Researcher: What surface does the binder cover on this Rhodobacter phage tail assembly chaperone?

Modeller: It covers a patch of helices and adjoining loops, where aromatic and aliphatic side chains lie among polar, often acidic ones. Every structure and outcome here is computed, with no affinity measurement behind it.

Researcher: The target sequence is: MSRRGEGEAAFTFKGADYRLVIDFNALADFEDQIGENAFARLDRSLDVPLTAVEQRAFLWAALRDQHPQIDLRAAGKMVKAGRLAFRAALASFLAEPETGEEEEEEEGAGESGGGK

The starting antibody Fv, numbered sequentially along each chain, is: VH: QVQLQQSDAELVKPGASVKISCKASGYTSRIYVIHWVKQKPEQGLEWIGYIFLRRGWTKYNEKFKGKATLTADKSSSTAYMQLNSLTSEDSAVYFCKMLSSHYWGQGTTLTVSS VL: DIVMTQSQKFMSTSLGNRVSVTCKASQNIKNNLAWFQQKPGQSPKTLIYSASKRHSGVPDRFTGSGSGTDFTLTINNVQSEDLAEYFCQQDLSSTDTFGGGTKLEIK

Modelled complex:
Amino acid sequence: MSRRGEGEAAFTFKGADYRLVIDFNALADFEDQIGENAFARLDRSLDVPLTAVEQRAFLWAALRDQHPQIDLRAAGKMVKAGRLAFRAALASFLAEPETGEEEEEEEGAGESGGGK
Amino acid sequence: QVQLQQSDAELVKPGASVKISCKASGYTSRIYVIHWVKQKPEQGLEWIGYIFLRRGWTKYNEKFKGKATLTADKSSSTAYMQLNSLTSEDSAVYFCKMLSSHYWGQGTTLTVSS
Amino acid sequence: DIVMTQSQKFMSTSLGNRVSVTCKASQNIKNNLAWFQQKPGQSPKTLIYSASKRHSGVPDRFTGSGSGTDFTLTINNVQSEDLAEYFCQQDLSSTDTFGGGTKLEIK
Repeated sequence: MSRRGEGEAAFTFKGADYRLVIDFNALADFEDQIGENAFARLDRSLDVPLTAVEQRAFLWAALRDQHPQIDLRAAGKMVKAGRLAFRAALASFLAEPETGEEEEEEEGAGESGGGK
Repeated sequence: QVQLQQSDAELVKPGASVKISCKASGYTSRIYVIHWVKQKPEQGLEWIGYIFLRRGWTKYNEKFKGKATLTADKSSSTAYMQLNSLTSEDSAVYFCKMLSSHYWGQGTTLTVSS
Repeated sequence: DIVMTQSQKFMSTSLGNRVSVTCKASQNIKNNLAWFQQKPGQSPKTLIYSASKRHSGVPDRFTGSGSGTDFTLTINNVQSEDLAEYFCQQDLSSTDTFGGGTKLEIK
């Protein structure tokens, strides 16, 4: 039985398992996509939620370590399925696991935006 | 709403050490990195370093290595900056802030008086 | 390190006028530039982020422009509450490099 590693999480999309890894390389790839410092953008997300483009970029960056074949558009199709796993991976990378992590549920409603 | 509350002003003698606190409140689970900034009277702002609040990782401006030590208490969401071997050049207002700078502490005035 | 330079330390103007505060980066920082306002006795307040984007609640008379190495904060229709010091900051790196500041006085 595997356990969630620091900065790591997994989710299922269309019957396949995907593993997220958030590390400094993932932050660098995210910065390259959005053209600004990742921590500055995350701090600002308290007031200005991440856009769909930014959420896709970050999920893509987190997939690259274990799934380098997934491109940005493919990652975009996984955003809703992966959002809880991504939040958990980010929290564990930053050293404080979120208490009360929500159960993942299939959802057709629009994404609420950043502000994690 | 996020708030950063700093400890009260300090008056100390040369050679002493001081520890300034910065307590985060509000949506603290989203506060990841705290930066420290120095402002001397009639002068600009100098970046001292940052600390990952939840992990304790630090990075320092080379100028402040050996002068400043950044720590954190995760259970109280409080960042600390200790300044060592104080001289009159250390007299300043010290701010904690988030990188985006929308959330600044109120500042802590340090006076080093011989 | 990225050095941020504000060549004008002091500027004076009258109510209703237009002023421009400039900032120069020692290397290309794209649009990773913020402007702050610091009123006497207060903490800095963010006016502009990403070179030209106005932070929530900032009046339209504050405008940021520029990219790369040369940046400008323009204050139109200067008001009495605009008496402050204005700083630029690069945020391309996490090391918070600041300009030296420009003090705006109103005569």

That is our template until a variant outranks it. What does heavy Arg55Phe in CDR-H2 do, together with light Tyr49Gln in the framework?

Modeller: The pair is predicted to impair binding. The heavy chain trades a positive charge for a ring, while the light chain trades a ring for an amide. Neither the template nor this variant docks reliably, so contacts cannot explain the result.

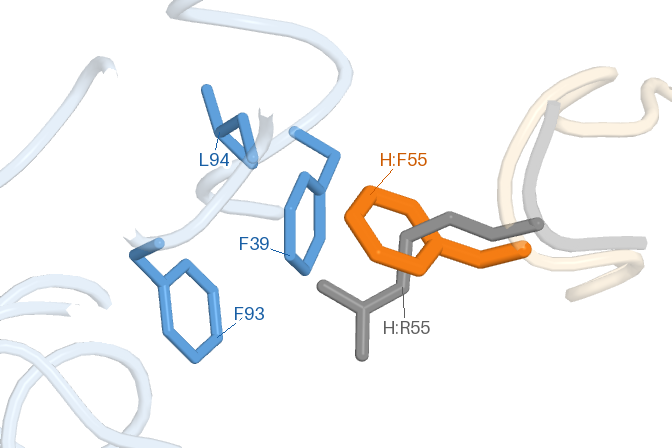
Heavy Arg55Phe is shown with target Phe39, Phe93 and Leu94, the old binder laid onto the new pose (old side chain gray, new orange, target blue). Here and below, any dashes link polar atoms that lie close in one sampled model; the text goes by what most predictions agree on, which may be fewer bonds.

Researcher: And heavy Leu99Trp with light Leu92Trp?

Modeller: Computed binding goes down. CDR-H3 and CDR-L3 each gain a bulky indole, which may be hard to accommodate, but no trustworthy pose confirms that.

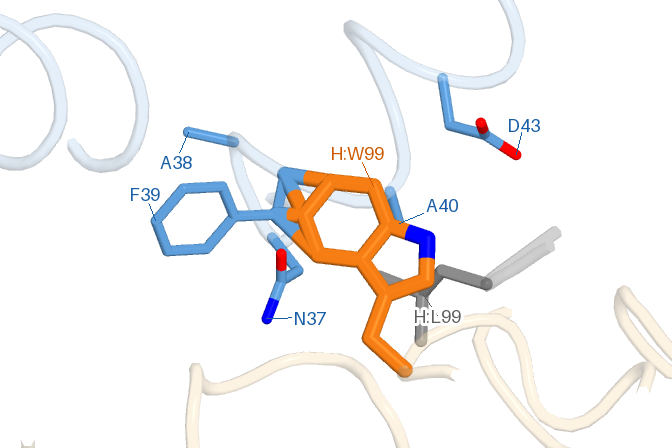
Heavy Leu99Trp appears with target Asn37, Phe39, Ala40 and Asp43.

Researcher: What about heavy Ser29Arg/Arg30Ile/Arg55Tyr?

Modeller: It ranks lower than the template. An arginine moves one place along CDR-H1, and CDR-H2 loses one. Less positive charge could suit an acidic target poorly, though the placement remains uncertain.

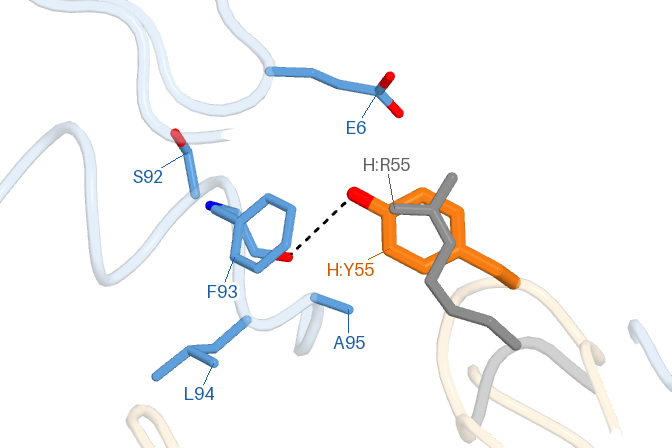
Heavy Arg55Tyr appears with target Glu6, Ser92 and Phe93.

Researcher: How does heavy Arg54Phe fare alone?

Modeller: It scores below the template. This isolates one CDR-H2 position and suggests that a flexible cation suits it better than a hydrophobic ring, although no partner can be assigned.

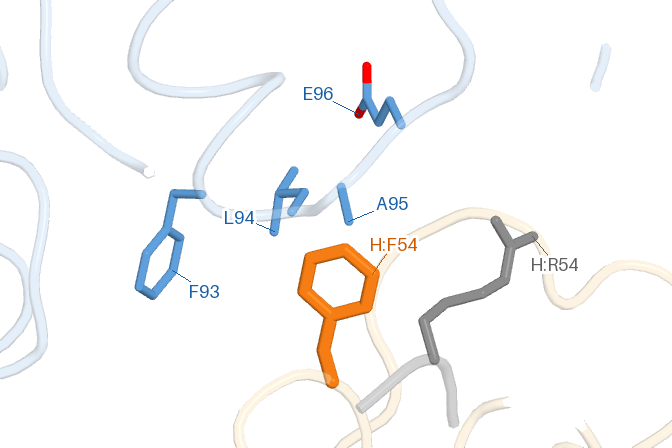
Heavy Arg54Phe is drawn with target Phe93, Leu94, Ala95 and Glu96.

Researcher: What follows from heavy Phe52Ile/Ser100Asn with light Leu92Glu?

Modeller: Predicted binding falls. CDR-H2 loses a ring, CDR-H3 gains an amide and CDR-L3 gains a negative charge. Without a dependable complex, the cause stays open.

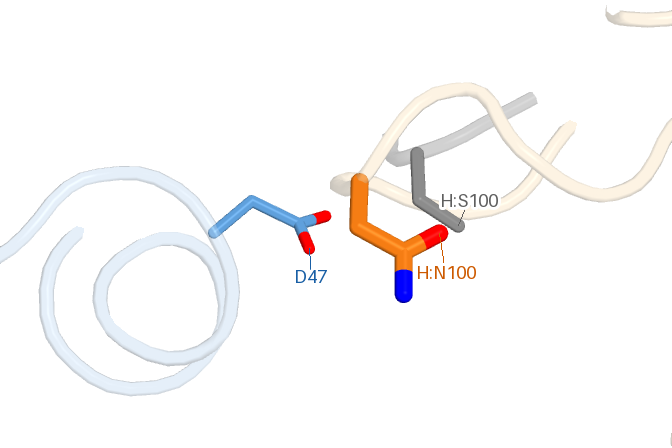
Heavy Ser100Asn is shown with target Asp47, the old binder overlaid on the new pose.

Researcher: And heavy Phe52Met/Arg54Tyr/Leu99Arg?

Modeller: This variant ranks lower too, with no settled pose. It effectively moves an arginine from CDR-H2 to CDR-H3, so preserving net charge is not enough to preserve the ranking.

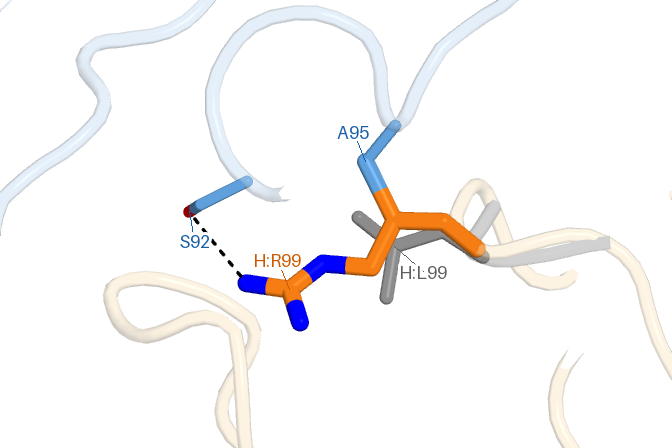
Heavy Leu99Arg is shown with target Ser92 and Ala95, the old binder overlaid on the new pose.

Researcher: What does heavy Arg30Trp/Arg55Met do?

Modeller: It is predicted to impair binding. Hydrophobic side chains replace cations in CDR-H1 and CDR-H2. Weaker attraction to the target's acids is plausible, but the docking is too uncertain to show it.

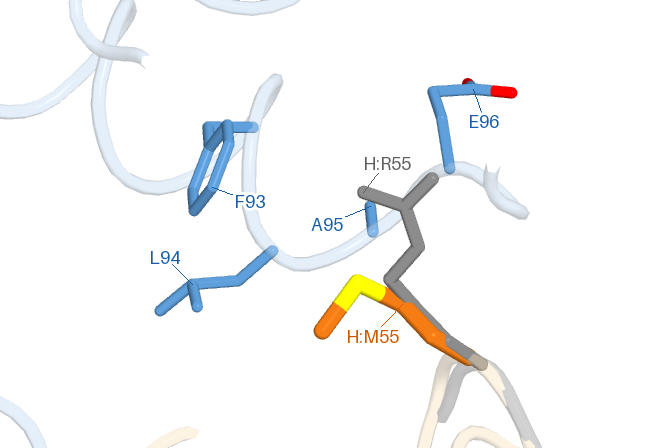
Heavy Arg55Met is shown with target Phe93 through Glu96, the old binder overlaid on the new pose.

Researcher: And the single substitution heavy Arg54Leu?

Modeller: Computed binding drops. There are no reliable contacts to compare, but leucine and phenylalanine both trail arginine, which suggests that this position needs charge or hydrogen bonding.

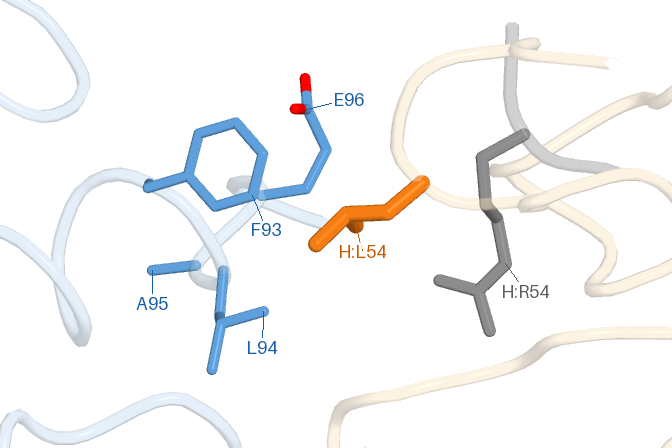
Heavy Arg54Leu appears with target Phe93, Leu94, Ala95 and Glu96.

Researcher: What about heavy Arg54Leu/Trp57His with light Leu92Val?

Modeller: That scores below the template. Alongside the leucine already tried, it shrinks an aromatic in CDR-H2 and an aliphatic in CDR-L3. The pose is unresolved, and their separate effects are unknown.

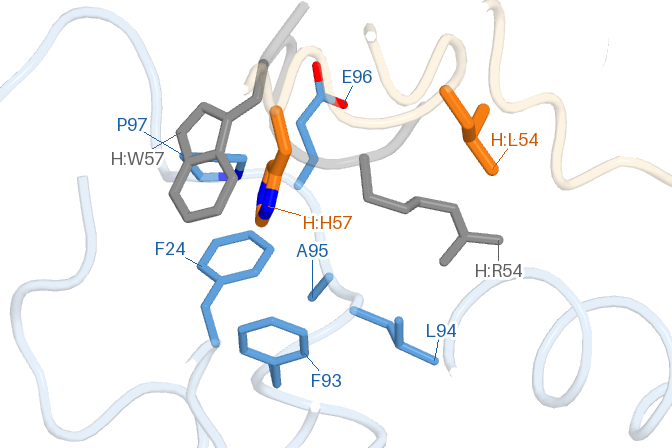
Heavy Arg54Leu/Trp57His is drawn with target Phe24 and Phe93 through Pro97.

Researcher: How does heavy Leu99Asn with light Asn32Ser compare?

Modeller: It ranks about level. CDR-H3 becomes more polar and a CDR-L1 side chain gets shorter, without producing a convincing pose. The starting design remains the template.

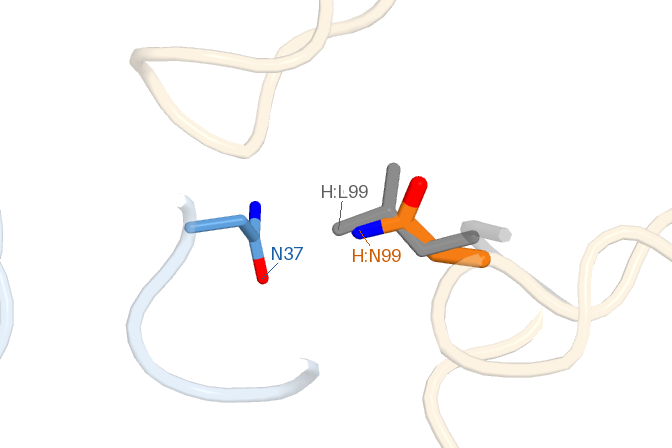
Heavy Leu99Asn is shown with target Asn37, the old binder overlaid on the new pose.

Researcher: What about heavy Arg54Lys with light Ser50Tyr?

Modeller: The modelled interface improves greatly, and this becomes the template. A well-defined pose emerges. Heavy Lys54 lies against target Glu6 and Phe93, forms a salt bridge with that glutamate, and hydrogen-bonds to the backbone of target Ser92 and Ala95. In CDR-L2, light Tyr50 rests against target Arg44.

Lysine offers a hydrocarbon stem for packing and a charged tip for polar partners. Leucine and phenylalanine lack that tip, while arginine's broader head may fit differently. Tyrosine offers a wide face that serine lacks. The substitutions arrive together, so neither takes sole credit.

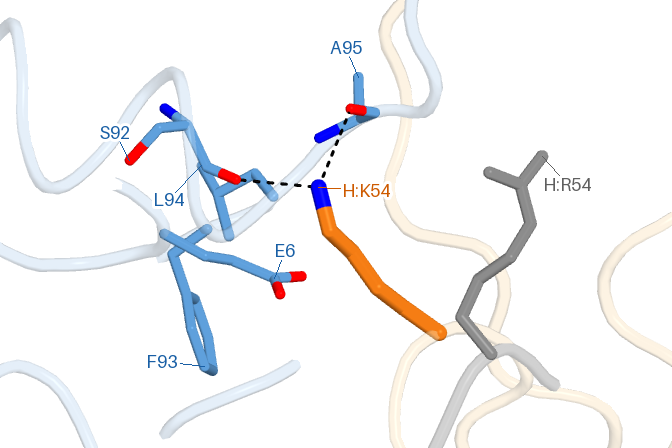
Heavy Arg54Lys is shown with target Glu6, Ser92, Phe93 and Ala95, the old binder overlaid on the new pose.

Researcher: On that template, what does heavy Lys54Trp/Arg55Asn/Trp57Asn do?

Modeller: The modelled interface deteriorates sharply, and the pose becomes unreliable. Tryptophan cannot reproduce the lysine's salt bridge. In the template, heavy Arg55 also leans on target Phe93, and heavy Trp57 spreads across target Asp23, Phe24, Leu27, Phe39 and Phe93. Short, polar asparagines probably cannot cover that largely hydrophobic patch, although this round does not separate the three losses.

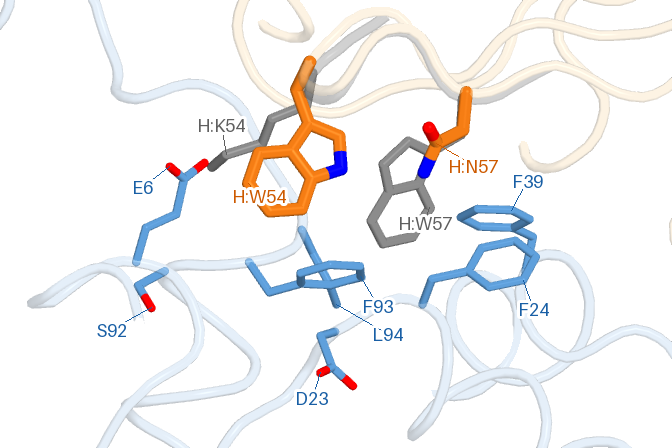
Heavy Lys54Trp/Trp57Asn is shown with target Glu6, Phe24, Phe39 and Phe93, the variant overlaid on the earlier pose.

Researcher: And heavy Arg55Asn with light Tyr50Ser?

Modeller: It ranks far lower, so the template stays. This removes the heavy arginine that meets target Phe93 and the light tyrosine that meets target Arg44, and the binder no longer docks convincingly. Heavy Lys54 is still present, so it apparently cannot hold the pose without support from at least one of them.

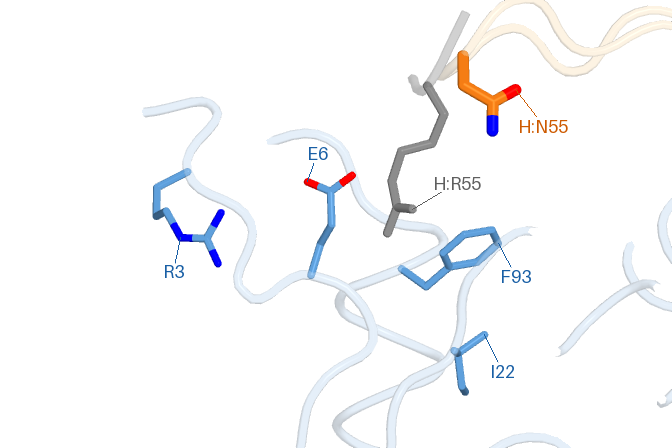
Heavy Arg55Asn appears with target Arg3, Glu6, Ile22 and Phe93.

Researcher: What does heavy Tyr32Lys do?

Modeller: Computed binding goes up, and the substitution joins the template. This CDR-H1 tyrosine has no consistent target contact, whereas lysine reaches target Glu96 and packs against it. Opposite charges may help, though no salt bridge is assigned. The gain comes despite light Asn32 losing its hydrogen bond to target Arg44.

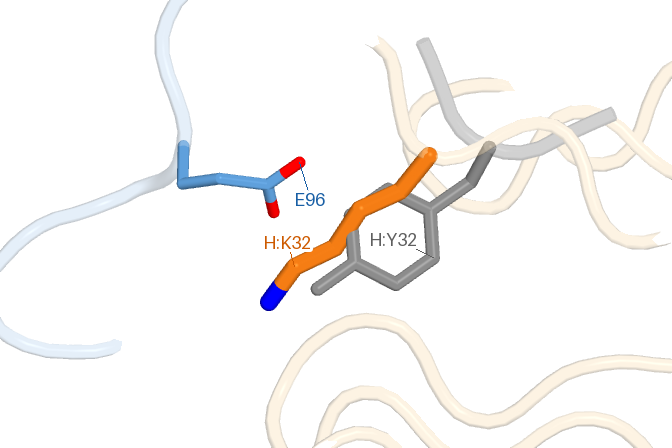
Heavy Tyr32Lys is drawn with target Glu96.

Researcher: And light Leu92Phe/Thr95Pro/Asp96Glu, all in CDR-L3?

Modeller: The set is predicted to improve binding and is carried forward. Light Phe92 keeps the leucine's packing against target Glu36 and its backbone-to-backbone hydrogen bond with target Asn37. Light position 95 has no persistent contact before or after, and light Glu96 only grazes target Asn37, where the aspartate has no steady partner.

The pose shifts, however. Heavy Lys59 gains a salt bridge with target Glu31, light Tyr50 reaches target Val48, and the light Asp91 backbone hydrogen-bonds to target Asn37. Heavy Trp57 leaves target Phe39, and light Lys30 loses its hydrogen bond to the target Ile34 backbone. Proline may stiffen the loop and reseat the binder, but no variant isolates it.

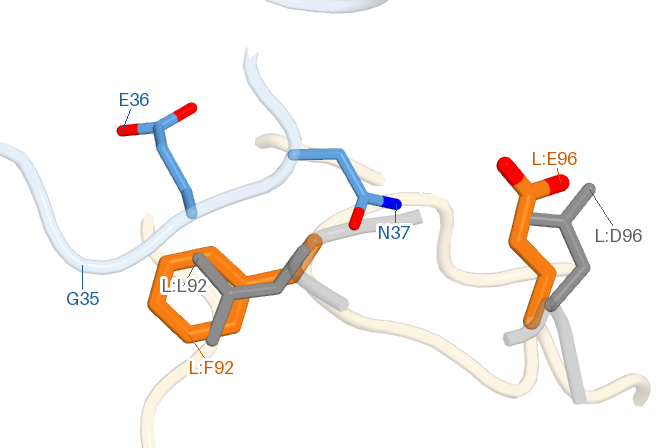
Light Leu92Phe/Asp96Glu appears with target Gly35, Glu36 and Asn37.

Researcher: Which design ranks highest overall?

Modeller: The one carrying heavy Tyr32Lys/Arg54Lys and light Ser50Tyr/Leu92Phe/Thr95Pro/Asp96Glu, which scores far above the start. Its sequence is: VH: QVQLQQSDAELVKPGASVKISCKASGYTSRIKVIHWVKQKPEQGLEWIGYIFLKRGWTKYNEKFKGKATLTADKSSSTAYMQLNSLTSEDSAVYFCKMLSSHYWGQGTTLTVSS VL: DIVMTQSQKFMSTSLGNRVSVTCKASQNIKNNLAWFQQKPGQSPKTLIYYASKRHSGVPDRFTGSGSGTDFTLTINNVQSEDLAEYFCQQDFSSPETFGGGTKLEIK

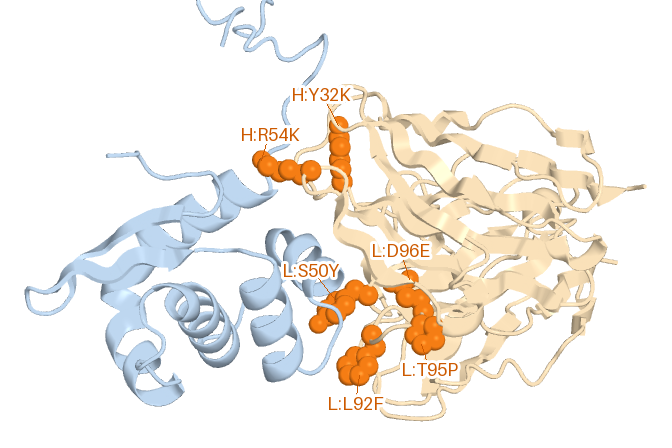
The whole complex shows the target in pale blue, the binder in pale orange and side chains differing from the start as orange spheres.

Researcher: What does this target want from a binder?

Modeller: The predictions favor hydrophobic cover for its phenylalanines, ringed by positive charges for its acids. Heavy Ile31, Val33, Tyr50, Phe52 and Leu99 gather on target Phe39, while heavy Phe52, Lys54, Arg55 and Trp57 cover target Phe93. Around them, heavy Lys54 pairs with target Glu6, heavy Arg30 with target Asp43 and Asp47, heavy Lys59 with target Glu31, and light Lys30 with target Glu36. Lysine is also favored at heavy position 32, though its contact is not evident in the final pose.

Target Arg44 takes an aromatic and an acid, light Tyr50 and Asp91, and target Asn37 takes hydrogen bonds from the CDR-L3 backbone. Several of these roles rest on the modelled structure alone.

The predictions disfavor hydrophobic replacements at heavy position 54. Less certainly, because those substitutions come in groups, they argue against removing the arginines at heavy positions 30 and 55, shrinking heavy Trp57, or giving up the ring of light Tyr50.